# Designing a minibinder for a bacterial anticodon-binding domain-containing protein

The target is an anticodon-binding domain-containing protein from bacteria.

Target sequence: MHRVIYGAIERFLGIYLENTAGVLPLWLSPVQAIILPISDKHGKYAHGICDKLNYAGIRVEIDDRSESVGRKIRDAELQKIPYMLIVGNKEIEAEKVAVRKYGEGDLGQLELEKIINNIREEK

Starting binder sequence: GPSYPEKRTMANRLFTRLHIRAMRAALRIAERNGLSPKERERLLRRVVRVLDRLRPRVLAAVRAAQ

Predicted complex (target, then binder):
């Protein structure tokens, strides 16, 4: 079974992770947040969130593949990405994001500004 | 060319690979020069600071080239 995780990043970070108990601190993480749209219909909102995070100086990516959100979450956790921002109908209606933090789990639905502030304080 | 969201996504992914390569290079320098853990963290923080300053410029340049 083949996984796509930044090419050789697993080997490179393996040496560093041995010294840091296997998790990169937020300030060092190449991807600090990943946006996970539940379906293709949520893509416009998800890309809008991505633009706001880029503008705020946060290292962000989107997983806009046509995959289940469960698989997107699992893939993000295997990459140990600190923040997972899940967006579906409820998030669009509330103008929020559903947040999972690696190692802490589900943090519920939050305003994007709160996540921006959390990442800035933690860095 | 590609739409705005597609250009942004591709640019972000390209910068992620640049970030990883820069971290790799910094860790090799740290190892080659025998840096202490504290000196290594200081080097990495400097590298990340430079990368964060470059990120908006690299994202804009990649989008302009497509």
């Amino acid at each position: 079974m083949h996984r796509v995780i930044y090419g050789a990043i697993e080997r490179f970070l393996g040496i560093y992770l041995e010294n840091t108990a296997g998790v990169l601190p937020l300030w060092l993480s190449p991807v600090q947040a990943i946006i996970l749209p539940i379906s293709d219909k949520h893509g416009k909102y998800a890309h809008g969130i991505c633009d706001k995070l880029n503008y705020a100086g946060i290292r962000v990516e989107i997983d806009d593949r046509s995959e289940s959100v469960g698989r997107k979450i699992r893939d993000a956790e295997l990459q140990k990405i600190p923040y997972m921002l899940i967006v579906g109908n409820k998030e669009i209606e509330a103008e929020k994001v559903a947040v999972r933090k690696y190692g802490e789990g589900d943090l519920g639905q939050l305003e994007l500004e709160k996540i921006i502030n959390n990442i800035r304080e933690e860095k | 060319g590609p739409s705005y969201p597609e250009k942004r996504t591709m640019a972000n992914r390209l910068f992620t690979r640049l970030h990883i390569r820069a971290m790799r290079a910094a860790l090799r320098i740290a190892e080659r020069n025998g840096l202490s853990p504290k000196e290594r963290e200081r080097l990495l923080r400097r590298v990340v600071r430079v990368l964060d300053r470059l990120r908006p410029r690299v994202l804009a340049a990649v989008r302009a080239a497509q």

Every structure and outcome here is a computer prediction, with no laboratory measurement behind it.

## 1. R13K, H19Y and R45L

What is the predicted net effect on binding when the starting binder takes R13K, H19Y and R45L? A large loss.

Originally, binder R13 and H19 hydrogen-bond to the target backbone at I62 and L28, respectively, while binder R45 rests on target W27. The variant cannot be placed reliably on the target, so its contacts are unknown and no single mutation can be blamed. The starting design remains the running best.

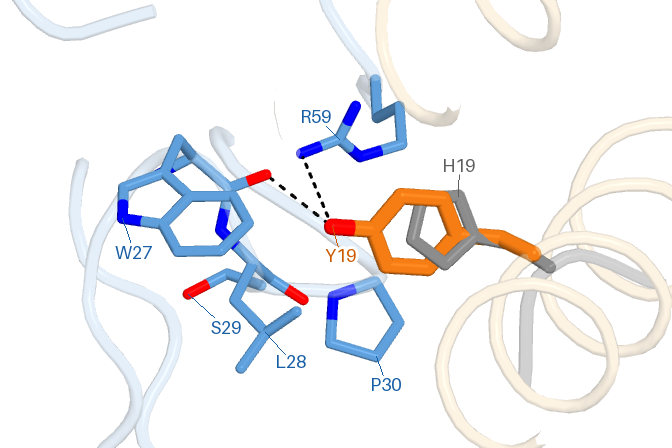
Binder H19Y beside target W27, L28, S29, P30 and R59, with the old side chain gray, the new one orange and target residues blue. Each close-up shows one of several predicted models, with close polar atoms joined by dashes; the text follows the consensus of the predictions, so the two can differ.

## 2. R24A

Is the R24A variant expected to bind better than the running best? Yes, it is an improvement.

In the binder's first helix, R24 lies against target F12, whereas alanine meets target I9. A small nonpolar group probably suits this hydrophobic patch better than a long, charged one. Further along, binder R8 gains a hydrogen bond to target H47 and packing against H47 and C50. R24A is carried forward.

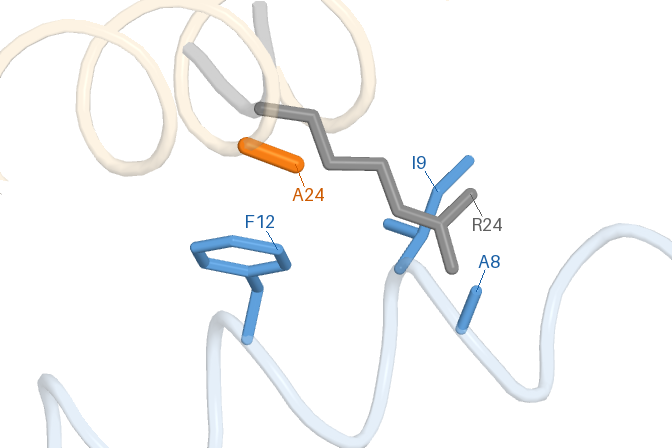
Binder R24A with target A8, I9 and F12.

## 3. Y4L, E31L and E41K

Where does the variant with Y4L, E31L and E41K rank in predicted binding? Below the running best.

Binder L31 packs against target F12, which the glutamate only grazed, and binder position 41 stays on target W27. However, leucine at binder position 4 cannot make tyrosine's hydrogen bond to target D51, and binder R8 lets go of target H47 and C50. These losses may outweigh the added packing, though the mutations are not separated.

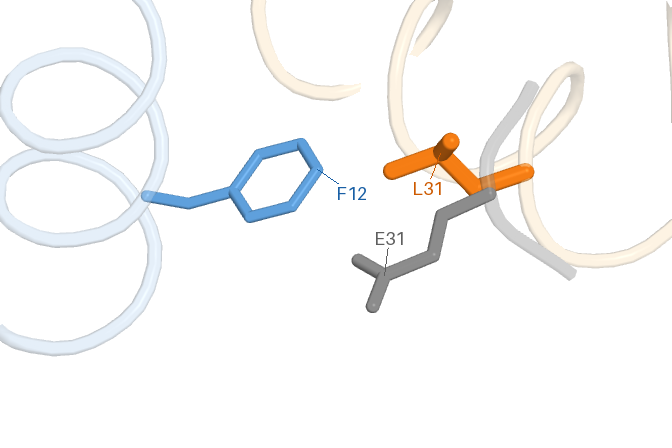
Binder E31L with target F12.

## 4. T9D, L14A and F15M

Suppose we need predicted binding at least as good as the running best. Does the variant with T9D, L14A and F15M clear that bar? Yes, and it surpasses it.

The contacts do not explain why. Binder position 9 trades packing on target I62 for a like charge near target D64, while binder positions 14 and 15 make no lasting contact before or after. Binder D52 also loses a salt bridge to target K123, and binder R55 a hydrogen bond to the backbone of target I58. All three mutations are carried forward, with none individually credited.

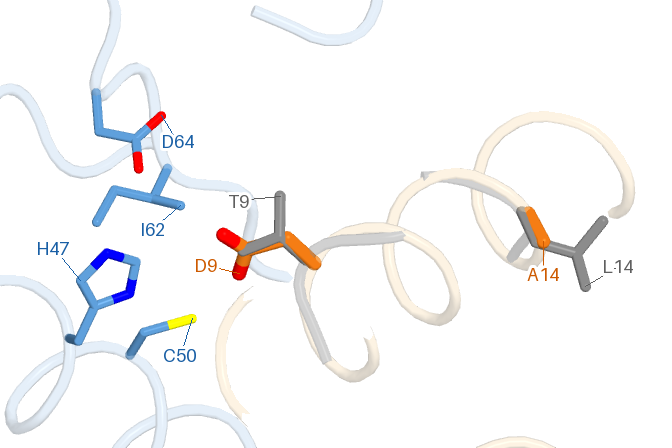
Binder T9D and L14A with target H47, C50, I62 and D64.

## 5. D9Y

Is D9Y beneficial, detrimental or neutral for predicted binding? Strongly detrimental.

Tyrosine removes the like-charge pairing with target D64, packs against target D63 and R65, and hydrogen-bonds to target Q79. But the binder shifts, breaking the links from its Y4 to target D51 and from its P5 and R8 to target H47. The new contacts apparently do not repay the loss of that arrangement.

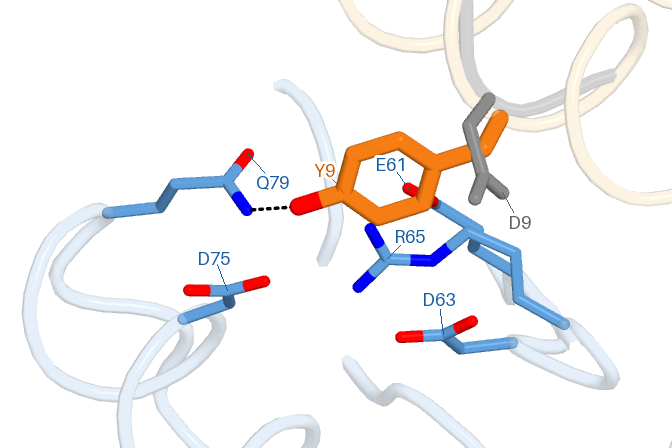
Binder D9Y with target E61, D63, R65, D75 and Q79, the old binder overlaid on the new pose.

## 6. Y4L, R17F and R21Y

What net effect do Y4L, R17F and R21Y have on modelled binding? A net loss.

Binder position 17 still touches target I5, and binder position 21 stays out of steady contact. As in variant 3, the bond from binder Y4 to target D51 disappears and binder R8 leaves target H47. The repetition suggests that Y4 helps seat this end of the helix, although Y4L is never tested alone.

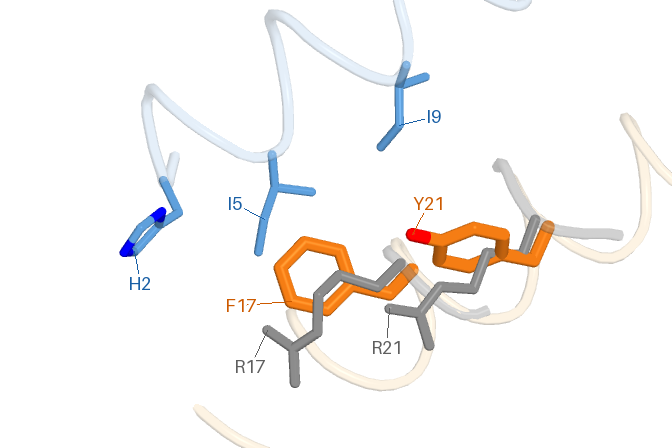
Binder R21Y and R17F with target H2, I5 and I9.

## 7. H19Y, M23I and P56A

Do H19Y, M23I and P56A improve predicted binding over the running best? No, the variant is on par and is not kept.

Binder Y19 retains histidine's packing on target P30 and R59 but not its hydrogen bond to the backbone of target L28. Binder M23 reaches target L13, L24, L28 and P30, while the shorter isoleucine reaches only L28. Binder position 56 has no stable contact either way. Binder R55 regains its bond to target I58, perhaps offsetting these losses.

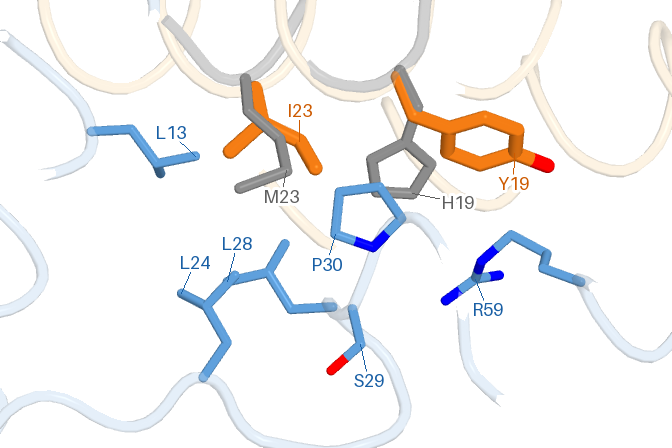
Binder H19Y and M23I with target L13, L24, L28, S29, P30 and R59.

## 8. R13V

How should R13V rank against the running best in predicted binding? Far below it.

Binder R13 only brushes target E61 and I62, and valine brushes E61, so local contacts explain little. Elsewhere, binder Y4 loses its bond to target D51, and binder R8 its hold on target C50 and the H47 backbone. Arginine's positive charge may complement this acidic region, though variant 1 leaves open whether lysine could substitute.

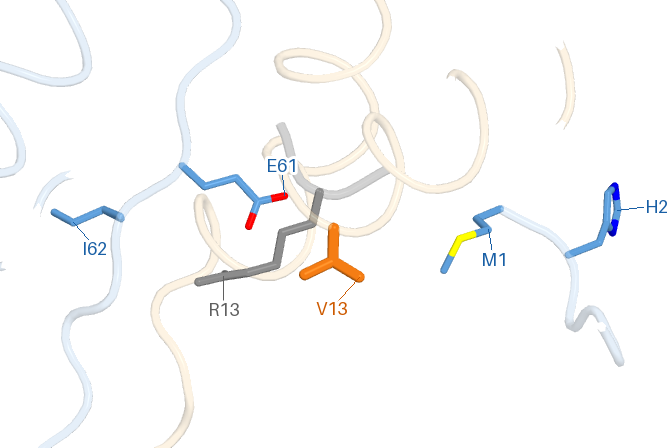
Binder R13V with target M1, H2, E61 and I62.

## 9. R28D

Is the R28D variant expected to be at least as good as the running best? Yes, it matches it, without replacing it.

Both side chains lie against target F12, and binder R55 picks up the backbone bond to target I58. Charge at binder position 28 seems to matter little, plausibly because its partner is uncharged.

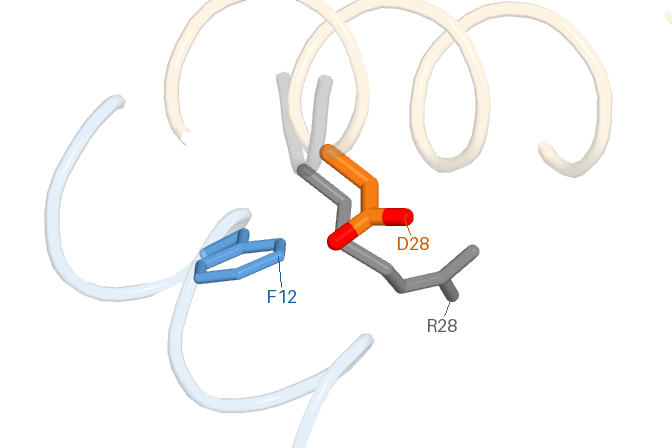
Binder R28D with target F12.

## 10. A24L, R45D and R55W

Taken together, are A24L, R45D and R55W predicted to be beneficial, detrimental or neutral? Severely detrimental.

Beforehand, binder A24 touches target I9, binder R45 touches target W27, and binder R55 lies along target R59 while bonding to the V60 backbone. The variant has no trustworthy bound structure. Crowding by leucine or tryptophan is possible, as is a poor fit for aspartate, but the causes cannot be separated.

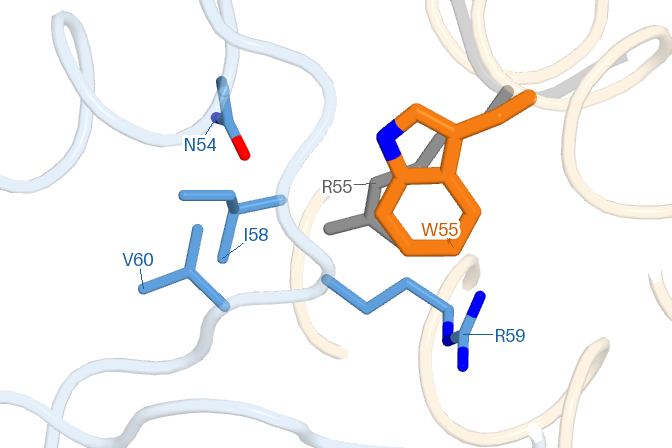
Binder R55W with target N54, I58, R59 and V60, the variant overlaid on the earlier design's pose.

## 11. R13Q, R17Q and R55Y

What happens to computed binding when the running best takes R13Q, R17Q and R55Y? It declines.

Binder Y55 preserves arginine's contacts and adds a hydrogen bond to target N54. Binder Q13 only skims target E61, Q17 loses target I5, and binder A24 and L44 lose target I9 and Y16, respectively. Thinner packing or the removal of three positive charges could be responsible.

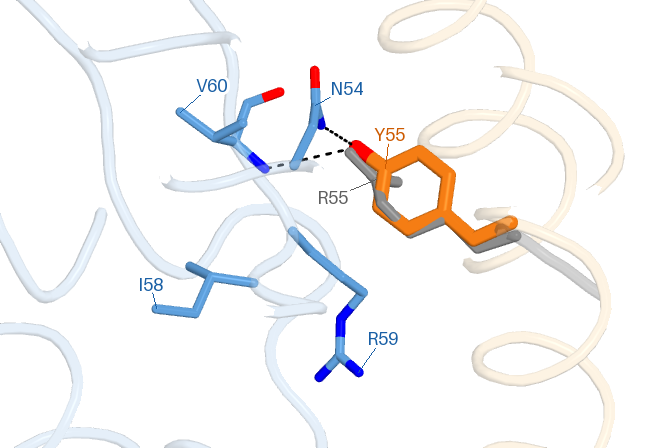
Binder R55Y with target N54, I58, R59 and V60.

## 12. P5L, N12S and H19W

Is the variant with P5L, N12S and H19W a predicted improvement? No, it is a big step backward.

Binder W19 keeps histidine's contacts and adds packing on target L28 and S29. Yet binder L5 loses proline's contact with target H47, and the shorter S12 lacks asparagine's bond to the backbone of target V60. The binder moves, and its Y4 and R8 lose hydrogen bonds too. More contact at one position does not rescue the combination.

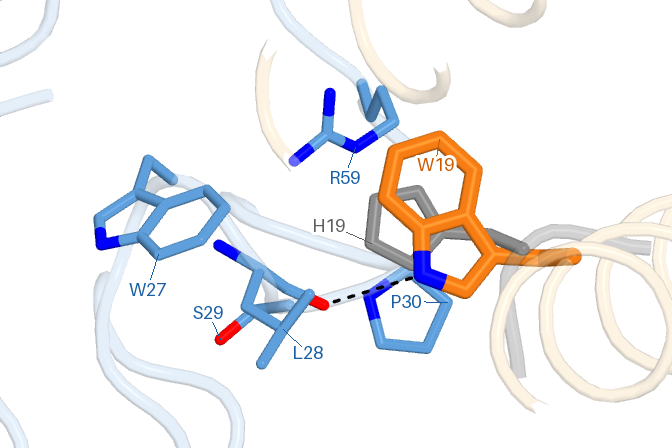
Binder H19W with target W27, L28, S29, P30 and R59.

## 13. D9L, L27V and R45K

Where does predicted binding place the variant with D9L, L27V and R45K? Well below the running best.

Binder L9 has no steady partner, position 27 moves from target L13 and Y16 to F12, and binder K45 stays on target W27. As with D9Y, the binder shifts and its Y4, P5 and R8 lose links to target D51 and H47. Replacing D9 with a larger, uncharged residue may be the shared cause, although only D9Y is tested alone.

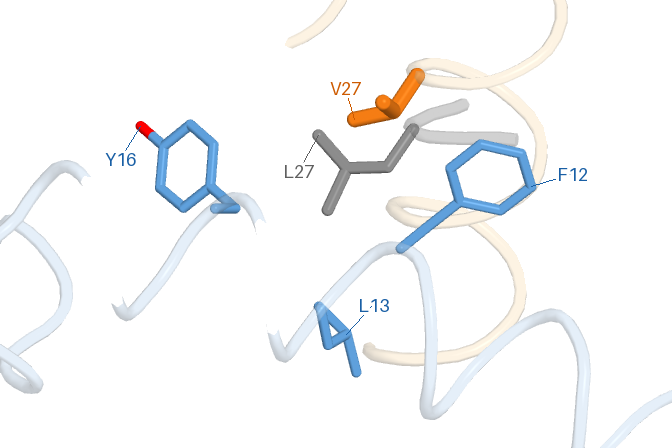
Binder L27V with target F12, L13 and Y16.

## 14. M23I, L27N and P56A

Does the variant with M23I, L27N and P56A meet the running best's level of predicted binding? Yes, it roughly equals it, and is not adopted.

Binder I23 again touches only target L28, the polar N27 gives up target L13 and Y16, and A56 remains without a partner. Binder N12 gains a hydrogen bond to target N54. This part of the hydrophobic interface appears to tolerate some lost packing.

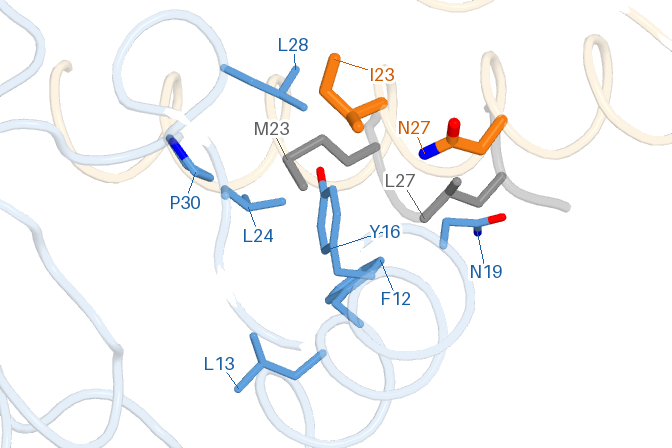
Binder M23I and L27N with target F12, L13, Y16, N19, L24, L28 and P30.

## 15. L27F

Would you call L27F beneficial, detrimental or neutral for modelled binding? Neutral.

Phenylalanine covers the same target residues as leucine, L13 and Y16, while binder L44 loses Y16. The larger ring seems to add nothing, so leucine stays.

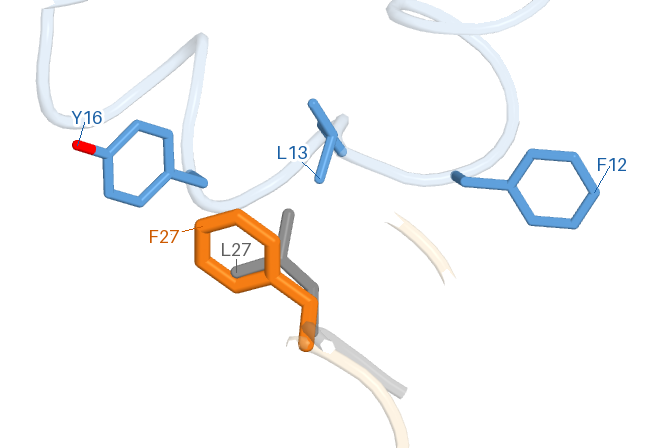
Binder L27F with target F12, L13 and Y16.

## 16. R40H

What is the expected net effect of R40H on binding? Essentially none.

Position 40, in the binder's second helix, switches from target Y16 to F12. Binder L27 exchanges target L13 and Y16 for A8, and binder E31 forms a salt bridge with target R11. The gains and losses appear to balance, and the mutation is not kept.

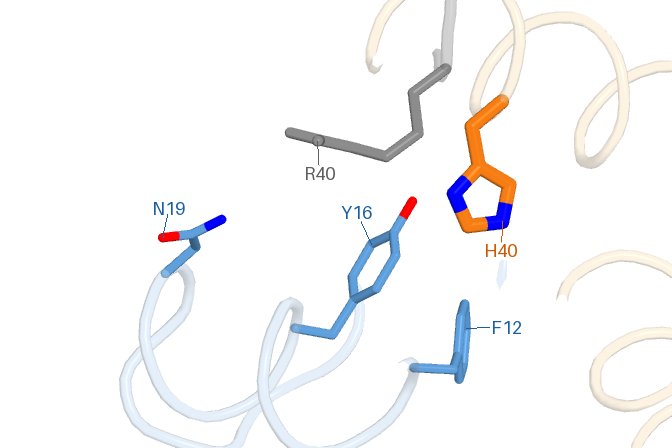
Binder R40H with target F12, Y16 and N19.

## What the predictions favor

The best design is variant 4, carrying T9D, L14A, F15M and R24A. Its interface is confidently modelled, and its predicted binding is far better than the start's.

Final binder sequence: GPSYPEKRDMANRAMTRLHIRAMAAALRIAERNGLSPKERERLLRRVVRVLDRLRPRVLAAVRAAQ

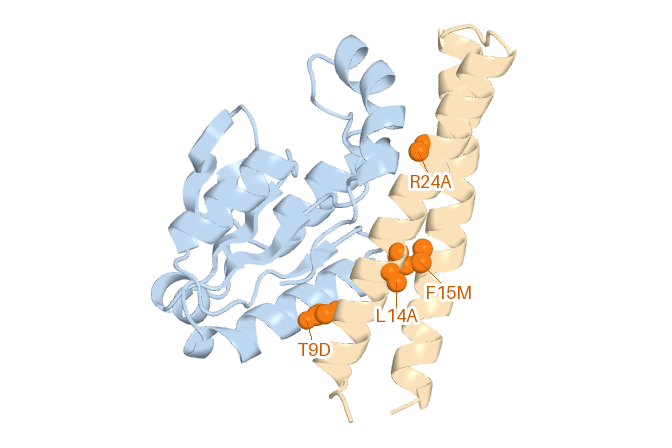
The final complex, with the target pale blue, the binder pale orange and side chains that differ from the start as orange spheres.

The predictions favor a polar anchor at the start of the first helix, with binder Y4, P5 and R8 holding target H47 and D51. Variants that disturb it fare worse. Nearby, they favor keeping binder R13 and D9, despite the latter's like-charged neighbor.

Across the middle, the model retains hydrogen bonds from binder N12, T16 and H19 to target V60, E61 and L28, respectively, and a salt bridge from binder D52 to target R59. Nonpolar binder I20, M23, L44 and V48 cover the hydrophobic surface around target I9, W27, L28 and P30, where binder position 24 does better with alanine than arginine. Binder positions 23, 27, 28 and 40 tolerate some substitutions without gain.

The predictions argue against tyrosine at binder position 9, valine at 13 and, less certainly, leucine at 4, and against any new contact that comes at the anchor's expense.